Minibinder variants against a transcriptional activator

The starting design was a 69-residue helical minibinder that lay with its second and third helices against the target, a transcriptional activator (possibly a single domain of it).

Target sequence: MELSKKRLAALEEDFEDYCQIDRLIAIRSLEIEHPWRESDGNIGGGRASTINKPQESITLKKDADKQLNRLLSLRRQGDNAINRMNDEQLNIFSIRFKSDGYYDWDTIGDLTHNPHSQIYRKRYKILELLANEQGIC

Starting binder: HLSEEERKKLEEFAKELEAATTSDEAYAVMHKILKTSKSEEGKELARKAFEKFAEFQKLEREAKKKEQQ

Co-folded model of the target and the binder:
Amino acid sequence: MELSKKRLAALEEDFEDYCQIDRLIAIRSLEIEHPWRESDGNIGGGRASTINKPQESITLKKDADKQLNRLLSLRRQGDNAINRMNDEQLNIFSIRFKSDGYYDWDTIGDLTHNPHSQIYRKRYKILELLANEQGIC
Amino acid sequence: HLSEEERKKLEEFAKELEAATTSDEAYAVMHKILKTSKSEEGKELARKAFEKFAEFQKLEREAKKKEQQ
Repeated sequence: MELSKKRLAALEEDFEDYCQIDRLIAIRSLEIEHPWRESDGNIGGGRASTINKPQESITLKKDADKQLNRLLSLRRQGDNAINRMNDEQLNIFSIRFKSDGYYDWDTIGDLTHNPHSQIYRKRYKILELLANEQGIC
Repeated sequence: HLSEEERKKLEEFAKELEAATTSDEAYAVMHKILKTSKSEEGKELARKAFEKFAEFQKLEREAKKKEQQ
């Protein structure tokens, strides 16, 4: 099944997230542990609640959190995709996604001696590895 | 067609690259070159930095595999 242009762009965003995945997981975990509260809608800052949720409640909230579960799945998917990359794919992946997409693909092609059509074929193959882990192709 | 200022910066980056001992260090030099220069001389130095990065990354991957044995 051929990957669409929109699907390929989404896979690039996922690999960008994957390169920050431990940070993203940590941030979401902290948000669940310490939910931001606008205040309870009044100006009474002295109405500070001391309601601390037990550790078991926090664990249940983390297990049910769809955003955290997505990040954990993405870490597994990215790890699996990396394990299937050859040396050239790993080098290209590192340039493209460690920089959060700063270098366009033609620049990466120039760095790696890949003409335009060749670097875009290699891009497709790299993204396909993540798509396979996601069950898309 | 390099300015004298750009040529001096590329010489500094070449020295940094020669001193690099990890893939992260080589990558950082490559990044500095590409942010600083659009010249063919800068691109060629960036390709050399990429080659050193690729060599270090391969050695580091091989070292991790041995550690896991």

Every structure and every effect on binding described here was computed, and none was measured.

On binder helix 2, Asp24 formed a salt bridge with target Lys98, while Met30, His31, Leu34 and Lys35 covered a patch made of target Tyr102, Tyr103 and Leu111. On helix 3, Phe50 sat against target Asn91, Ile95 and Thr112, and Phe53 and Gln57 met target Ser94. Salt bridges flanked them, from binder Arg47 to target Asp110 and from binder Lys58 and Arg61 to target Asp87. Throughout, residues numbered above 69 belong to the target, and the rest to the binder.

1. The first trial was His31Gln, at a histidine that rested on target Tyr102 and Tyr103 and hydrogen bonded to the latter. Predicted affinity fell. Gln31 only grazed Tyr103, although binder Tyr27 gained a contact with Ser99. The flexible amide apparently could not replace the ring's hold on the tyrosines.

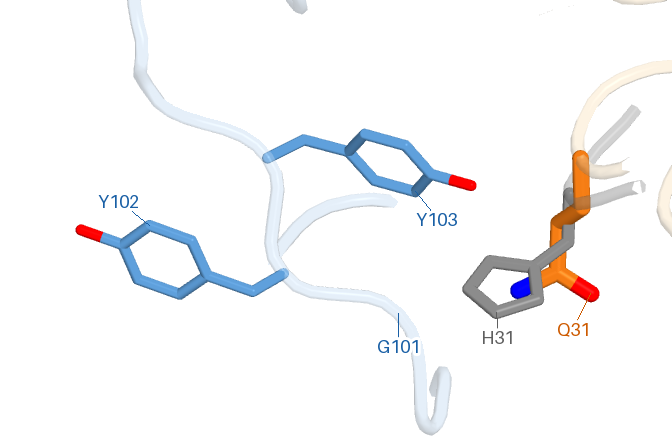
His31Gln near target Tyr102 and Tyr103, with the old side chain in gray, the new one in orange and target residues in blue. Dashes in these pictures mark polar contacts in a single prediction; a bond that most other predictions lack is treated as absent in the text.

2. Tyr27Gln replaced a ring that only brushed target Ser94, Ile95, Lys98, Ser99 and Tyr103. The variant ranked better and became the best design so far. Gln27 and binder Phe53 both settled against Ile95, Met30 reached Tyr103, and Phe50 traded Asn91 for Leu111. Removing a bulky, poorly engaged ring may have let its neighbors seat more closely.

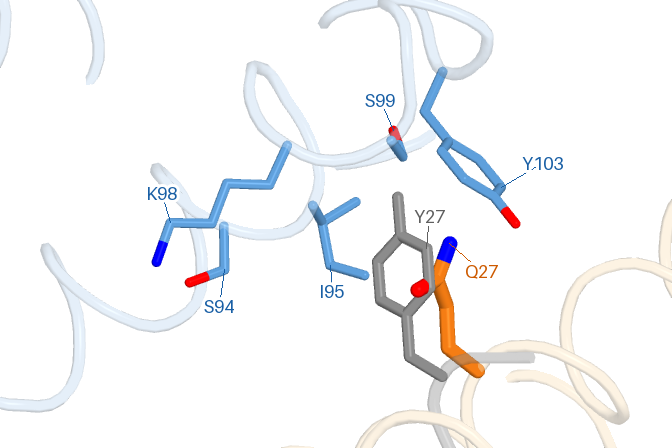
Tyr27Gln with target Ser94, Ile95, Lys98, Ser99 and Tyr103.

3. Gln27Leu, His31Asp, Leu34Met and Phe53Leu came together. Gln27 and Phe53 had leaned on target Ile95, Leu34 had covered Tyr103 and Leu111, and His31 by now only skimmed Tyr103. The set ranked worse. Asp31 hydrogen bonded to Tyr103 and the Asp100 backbone, but sat near Asp100's negative charge. Leu27 moved to Lys98 and Ser99, Met34 kept only Tyr103, Leu53 hardly reached Ile95, and binder Lys58 lost its salt bridge. Thinner hydrophobic packing is a plausible cause, though no single mutation can be blamed.

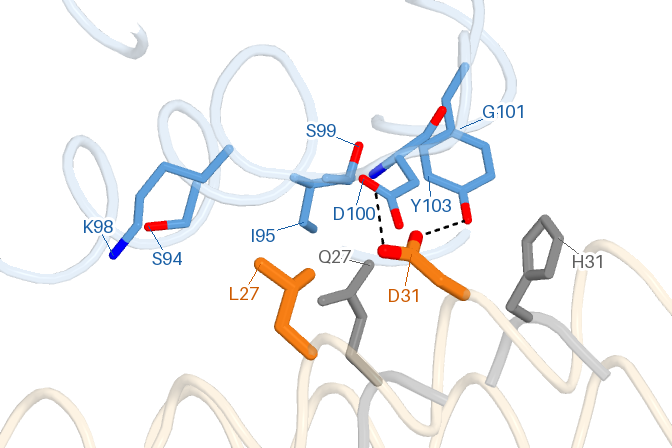
His31Asp and Gln27Leu among target Ile95, Lys98, Ser99, Asp100 and Tyr103.

4. This trial combined His31Asn and Leu34Met, both facing target Tyr103, with Arg47Leu and Arg61Lys. Arg47 had touched Leu111 and bonded to the Asp110 backbone, while Arg61 had engaged Asp87, Leu90 and Asn91. Predicted affinity fell sharply, and the binder could not be placed reliably. Losing both arginines may have removed polar anchors at either end of helix 3, but their share cannot be separated from the rest.

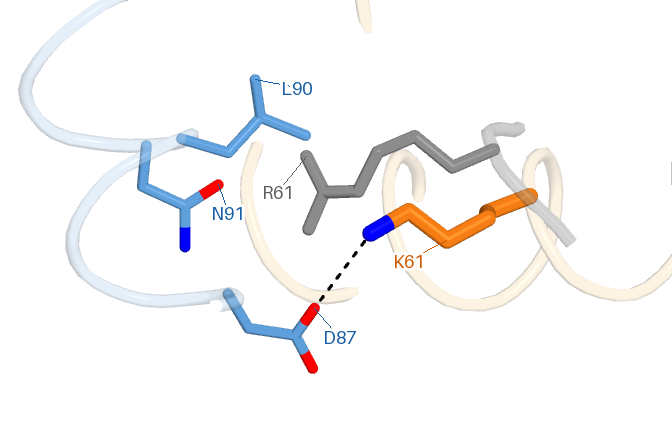
Arg61Lys beside target Asp87, Leu90 and Asn91.

5. His31Phe put a nonpolar ring where histidine lightly touched target Tyr103. The ranking hardly moved, and histidine stayed. Phe31 lay against Ile95, Ser99 and Tyr103, but binder Met30, Arg47 and Phe53 each gave up some packing, so gains and losses probably cancelled.

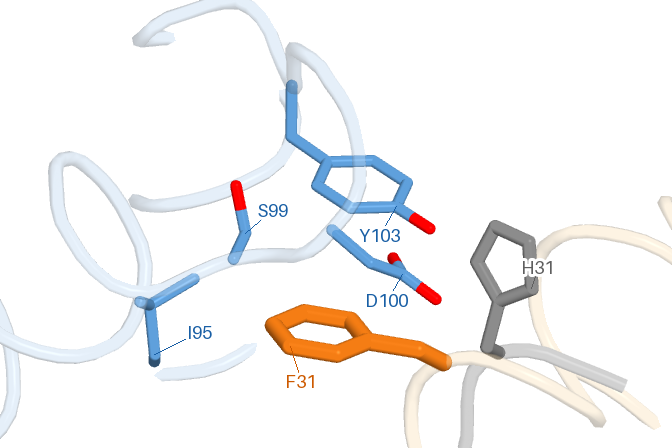
His31Phe with target Ile95, Ser99, Asp100 and Tyr103.

6. Arg61Gln changed the residue that formed a salt bridge with target Asp87, lay along Leu90 and hydrogen bonded to Asn91. It ranked far worse than the best design so far. Gln61 retained only the Leu90 contact. Being shorter and neutral, glutamine cannot form the ion pair, which suggests that charge and reach mattered here.

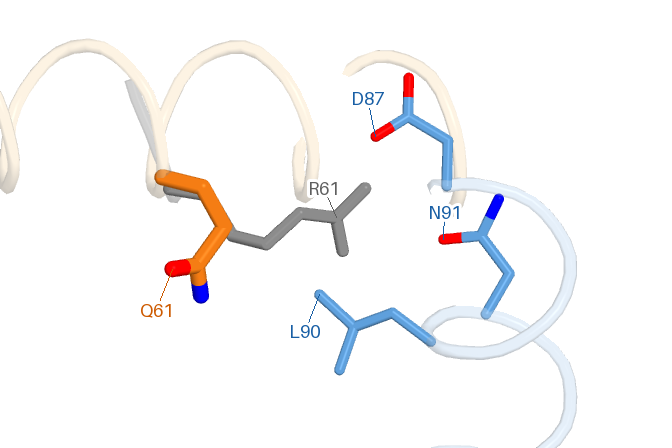
Arg61Gln facing target Asp87, Leu90 and Asn91.

7. Next came Gln27Asn, Met30Tyr, Ala46Tyr and Phe53Ala. Gln27, Met30 and Phe53 had all touched target Ile95, Met30 also met Tyr103 and Leu111, and Ala46 just reached Leu111. Predicted affinity fell steeply, with no dependable model of the complex. The new tyrosines may have crowded Leu111 while the smaller residues uncovered Ile95.

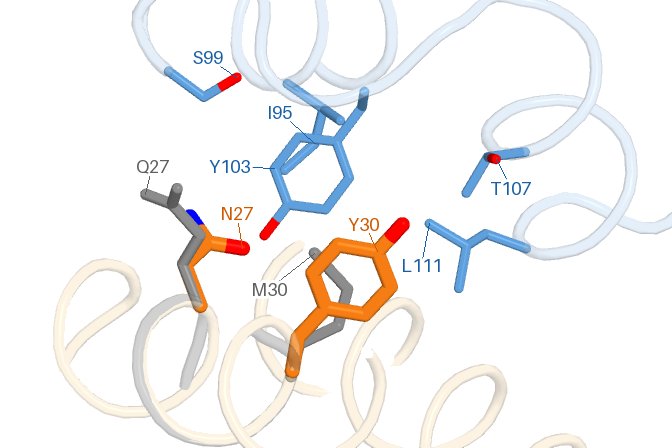
Met30Tyr and Gln27Asn laid onto the earlier design's pose, near target Ile95, Tyr103 and Leu111.

8. Ala54Leu enlarged a side chain in marginal contact with target Asn91. The design ranked far worse, and its position on the target became uncertain. Ala54 lies a helical turn from both Phe50 and Gln57, so there was probably little room for more than a methyl group.

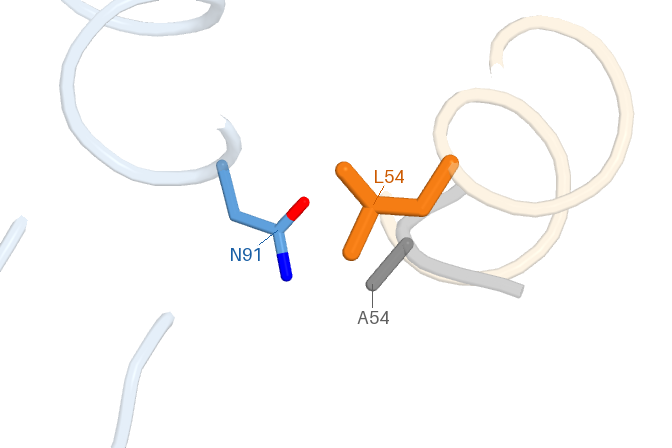
Ala54Leu next to target Asn91.

9. Gln27Leu was tried alone, replacing the glutamine that rested on target Ile95. Predicted affinity was essentially unchanged, and Gln27 remained. Leucine only brushed Ser94 and Ile95. Binder His31 picked up Asp100 and Gly101 while Met30, Arg47 and Phe53 lost contacts, in what looked like an even trade.

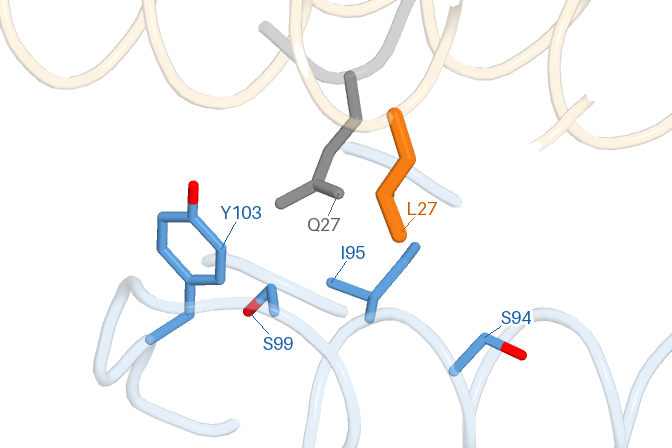
Gln27Leu with target Ser94, Ile95, Ser99 and Tyr103.

10. Phe50Tyr added a hydroxyl to the ring seated on target Ile95, Leu111 and Thr112. Predicted affinity rose, and the mutation was carried forward. Tyr50 kept those contacts and added Asn91, although binder Lys58 lost its salt bridge to Asp87. Tyrosine likely suited a site that is hydrophobic with a polar edge.

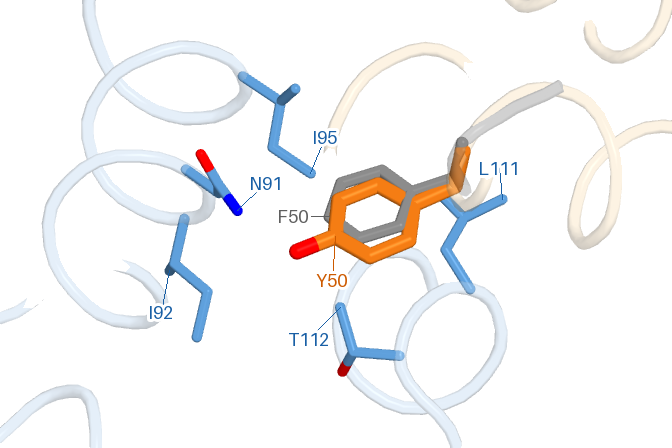
Phe50Tyr among target Asn91, Ile95, Leu111 and Thr112.

11. Gln27Val, His31Phe, Leu34Ile and Lys58Phe were combined. In the best design so far, Gln27 sat loosely by target Ile95, His31 bonded to Tyr103, Leu34 covered Tyr103 and Leu111, and Lys58 grazed Asp87. The variant ranked far worse. Phe31 met Ile95, Ser99 and Tyr103, Ile34 kept leucine's partners, Val27 made no lasting contact, and Phe58 lay on Asp87. An aromatic ring against a carboxylate could have contributed, as could two beta-branched residues, which helices tend to disfavor.

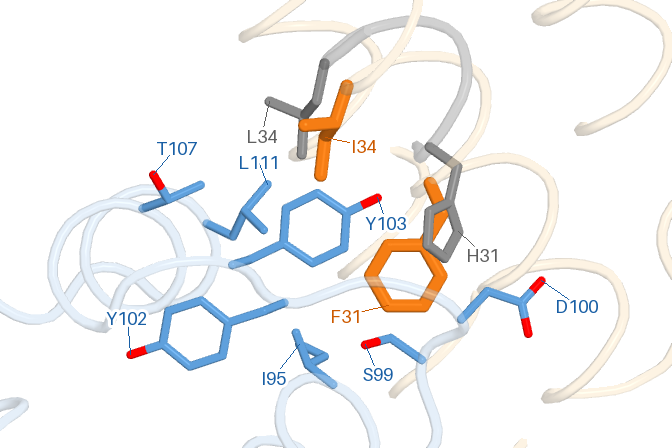
His31Phe and Leu34Ile near target Ile95, Ser99, Tyr103 and Leu111.

12. Gln27Leu was repeated with Tyr50 present, where the glutamine only skimmed target Ser94, Ile95, Ser99 and Tyr103. It ranked about level and was not kept. Leu27 rested on Ile95 and binder Gln57 gained Leu90 and Asn91, but losses at Met30, Arg47 and Phe53 again seemed to offset the gains.

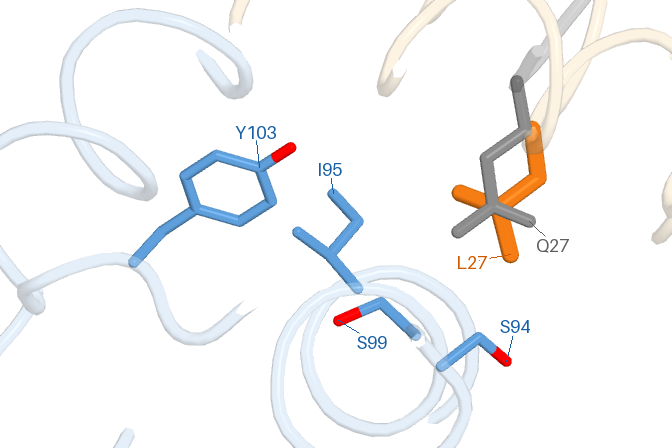
Gln27Leu beside target Ser94, Ile95, Ser99 and Tyr103.

13. Lys35Gly removed a side chain in faint contact with target Tyr102. Predicted affinity held steady, and lysine was retained. Glycine made no consistent contact, suggesting that this edge position contributed little.

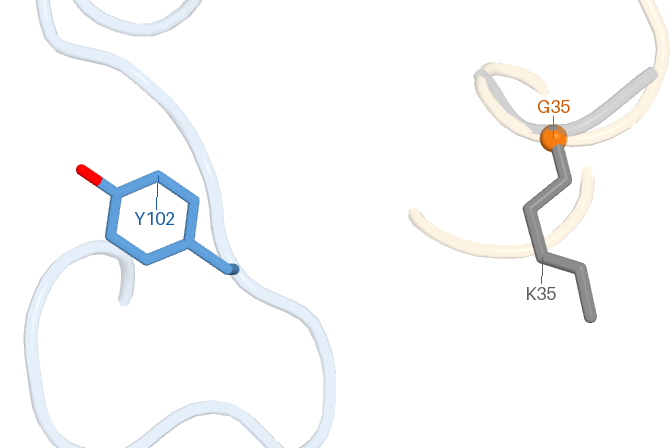
Lys35Gly near target Tyr102.

14. Ala26Val, His31Asp, Tyr50Phe and Phe53Val were made together. Ala26 had no regular partner, His31 bonded to target Tyr103, and both aromatic rings covered Asn91 and Ile95. This combination ranked far worse and gave no trustworthy placement. It undid the favorable change of trial 10 and shrank the neighboring ring, which may have hollowed out the center of the interface.

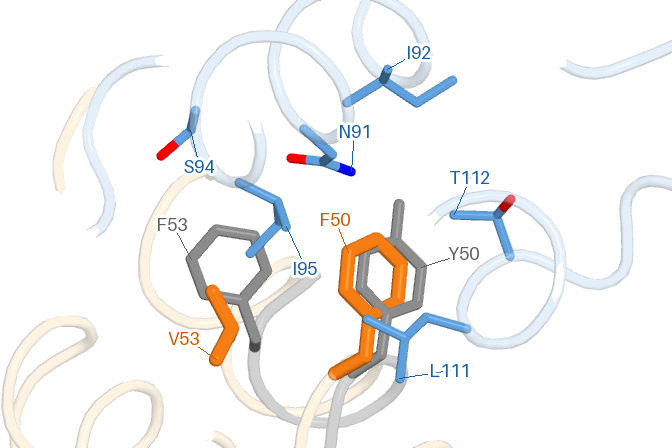
Tyr50Phe and Phe53Val with target Asn91, Ser94, Ile95, Leu111 and Thr112.

15. Gln27Leu, His31Asp and Leu34Met were joined by Lys58Arg. Gln27 and Lys58 had been loosely engaged, His31 bonded to target Tyr103, and Leu34 lay on Tyr103 and Leu111. Predicted affinity rose, and all four were carried forward. Asp31 hydrogen bonded to Tyr103 and the Asp100 backbone, Leu27 touched Ser99, Met34 kept both of leucine's partners, and Arg58 only grazed Asp87. Binder Glu51 also gained a bond to His113, and Gln57 one to the Leu90 backbone. The added hydrogen bonds may explain the rise, though no mutation was isolated. The same three helix 2 mutations appeared in trial 3, so their value apparently depended on helix 3, which here carried Tyr50, Phe53 and Arg58.

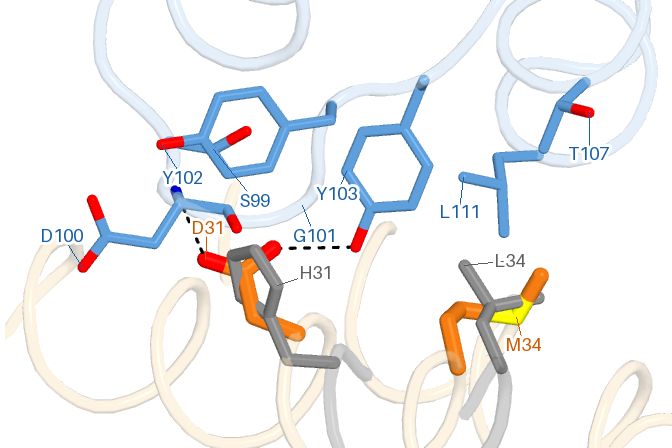
His31Asp and Leu34Met near target Ser99, Asp100, Tyr103 and Leu111.

16. Ala54Glu placed an acid where alanine just touched target Asn91. Predicted affinity fell a long way. Glu54 engaged Asn91 no more closely, Tyr50 lost its contact there, and the new bonds from Glu51 and Gln57 disappeared. As with leucine, the extra bulk probably kept helix 3 from seating.

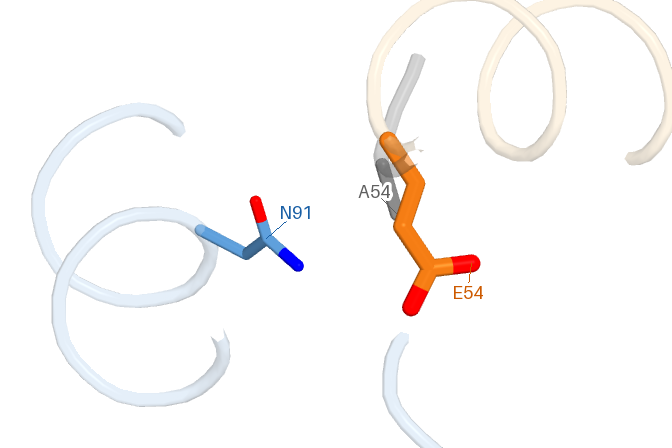
Ala54Glu beside target Asn91.

17. Leu27Tyr, Tyr50Asp, Phe53Trp and Arg58Leu came next. Leu27 had touched target Ser99, Tyr50 filled the site around Ile95 and Leu111, Phe53 met Asn91 and Ser94, and Arg58 brushed Asp87. The variant ranked far worse, and no reliable complex emerged. A short, charged residue in the central aromatic site is a likely culprit, although the other mutations may have added to the loss.

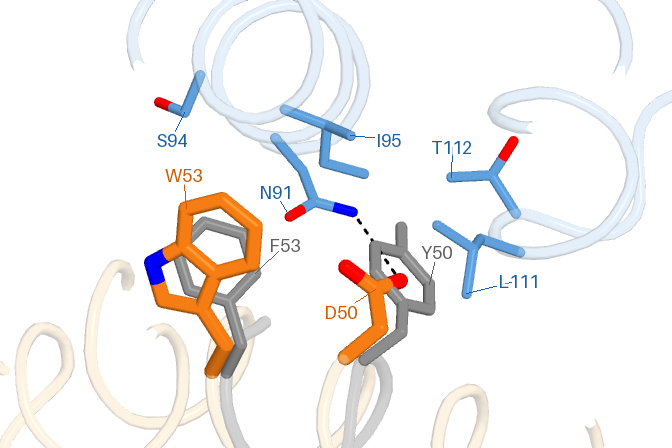
Tyr50Asp and Phe53Trp among target Asn91, Ser94, Ile95, Leu111 and Thr112.

18. Tyr50His changed the ring lying against target Asn91, Ile95, Leu111 and Thr112. It ranked worse. His50 kept Thr112 and hydrogen bonded to Asn91 and the Leu111 backbone, but no longer covered Ile95, and binder Arg47 and Glu51 lost their hydrogen bonds. The new polar contacts seemingly did not repay the larger ring's packing.

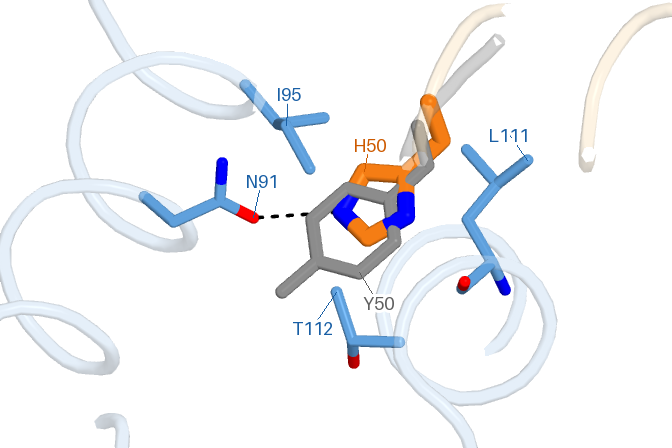
Tyr50His with target Asn91, Ile95, Leu111 and Thr112.

19. Arg47Leu replaced an arginine that bonded to the target Asp110 backbone and rested on His113. Predicted affinity fell. Leu47 touched Leu111 instead, while Tyr50 lost Leu111 and Glu51 lost His113. A hydrophobic contact appeared to be a poor substitute for the hydrogen bonds along this rim.

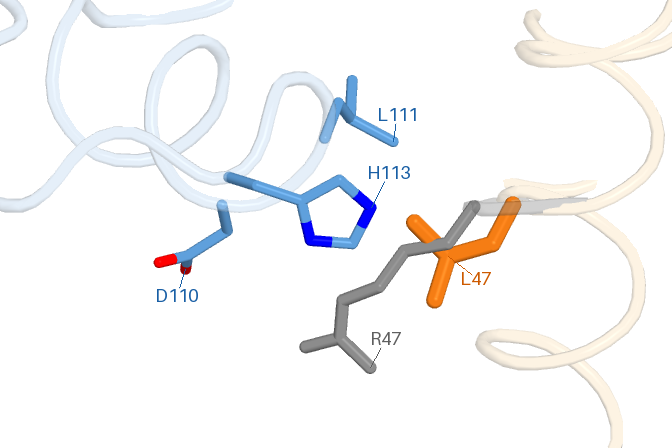
Arg47Leu near target Asp110, Leu111 and His113.

The best design overall came from trial 15. It differed from the start by Tyr27Leu, His31Asp, Leu34Met, Phe50Tyr and Lys58Arg, ranked far better, and had a confidently predicted interface.

Final binder: HLSEEERKKLEEFAKELEAATTSDEALAVMDKIMKTSKSEEGKELARKAYEKFAEFQRLEREAKKKEQQ

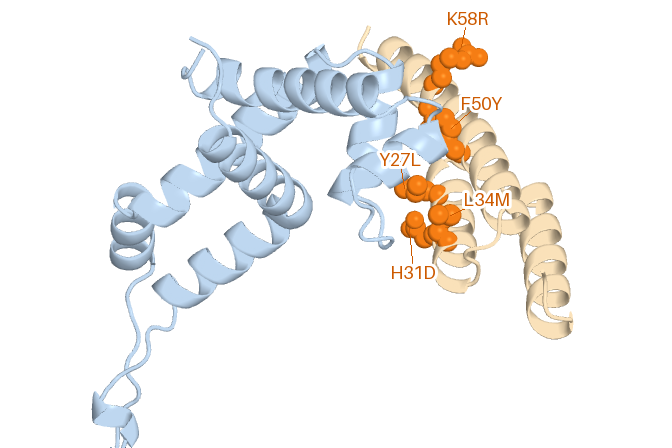
The final complex, with the target in pale blue, the binder in pale orange and side chains that differ from the start as orange spheres.

Against this target, the predictions favor an aromatic center on helix 3 flanked by arginines. Binder position 50 did best as tyrosine, covering target Asn91, Ile95, Leu111 and Thr112. Arg61 paired with target Asp87 and Arg47 held the Asp110 backbone, with Glu51 and Gln57 adding hydrogen bonds between them. Ala54 is best left small, and Phe53 is worth keeping, although it was only changed alongside other residues.

On helix 2, the favored designs had hydrophobic side chains at 30 and 34 over target Tyr103 and Leu111. Position 31 accepted histidine or phenylalanine by Tyr103, or aspartate in a suitable combination, while glutamine lowered predicted affinity. Glutamine and leucine both served at 27, and the side chain at 35 was dispensable. The predictions argue against tyrosine at 27, a smaller polar residue at 50, added bulk at 54, and neutral replacements for Arg47 or Arg61.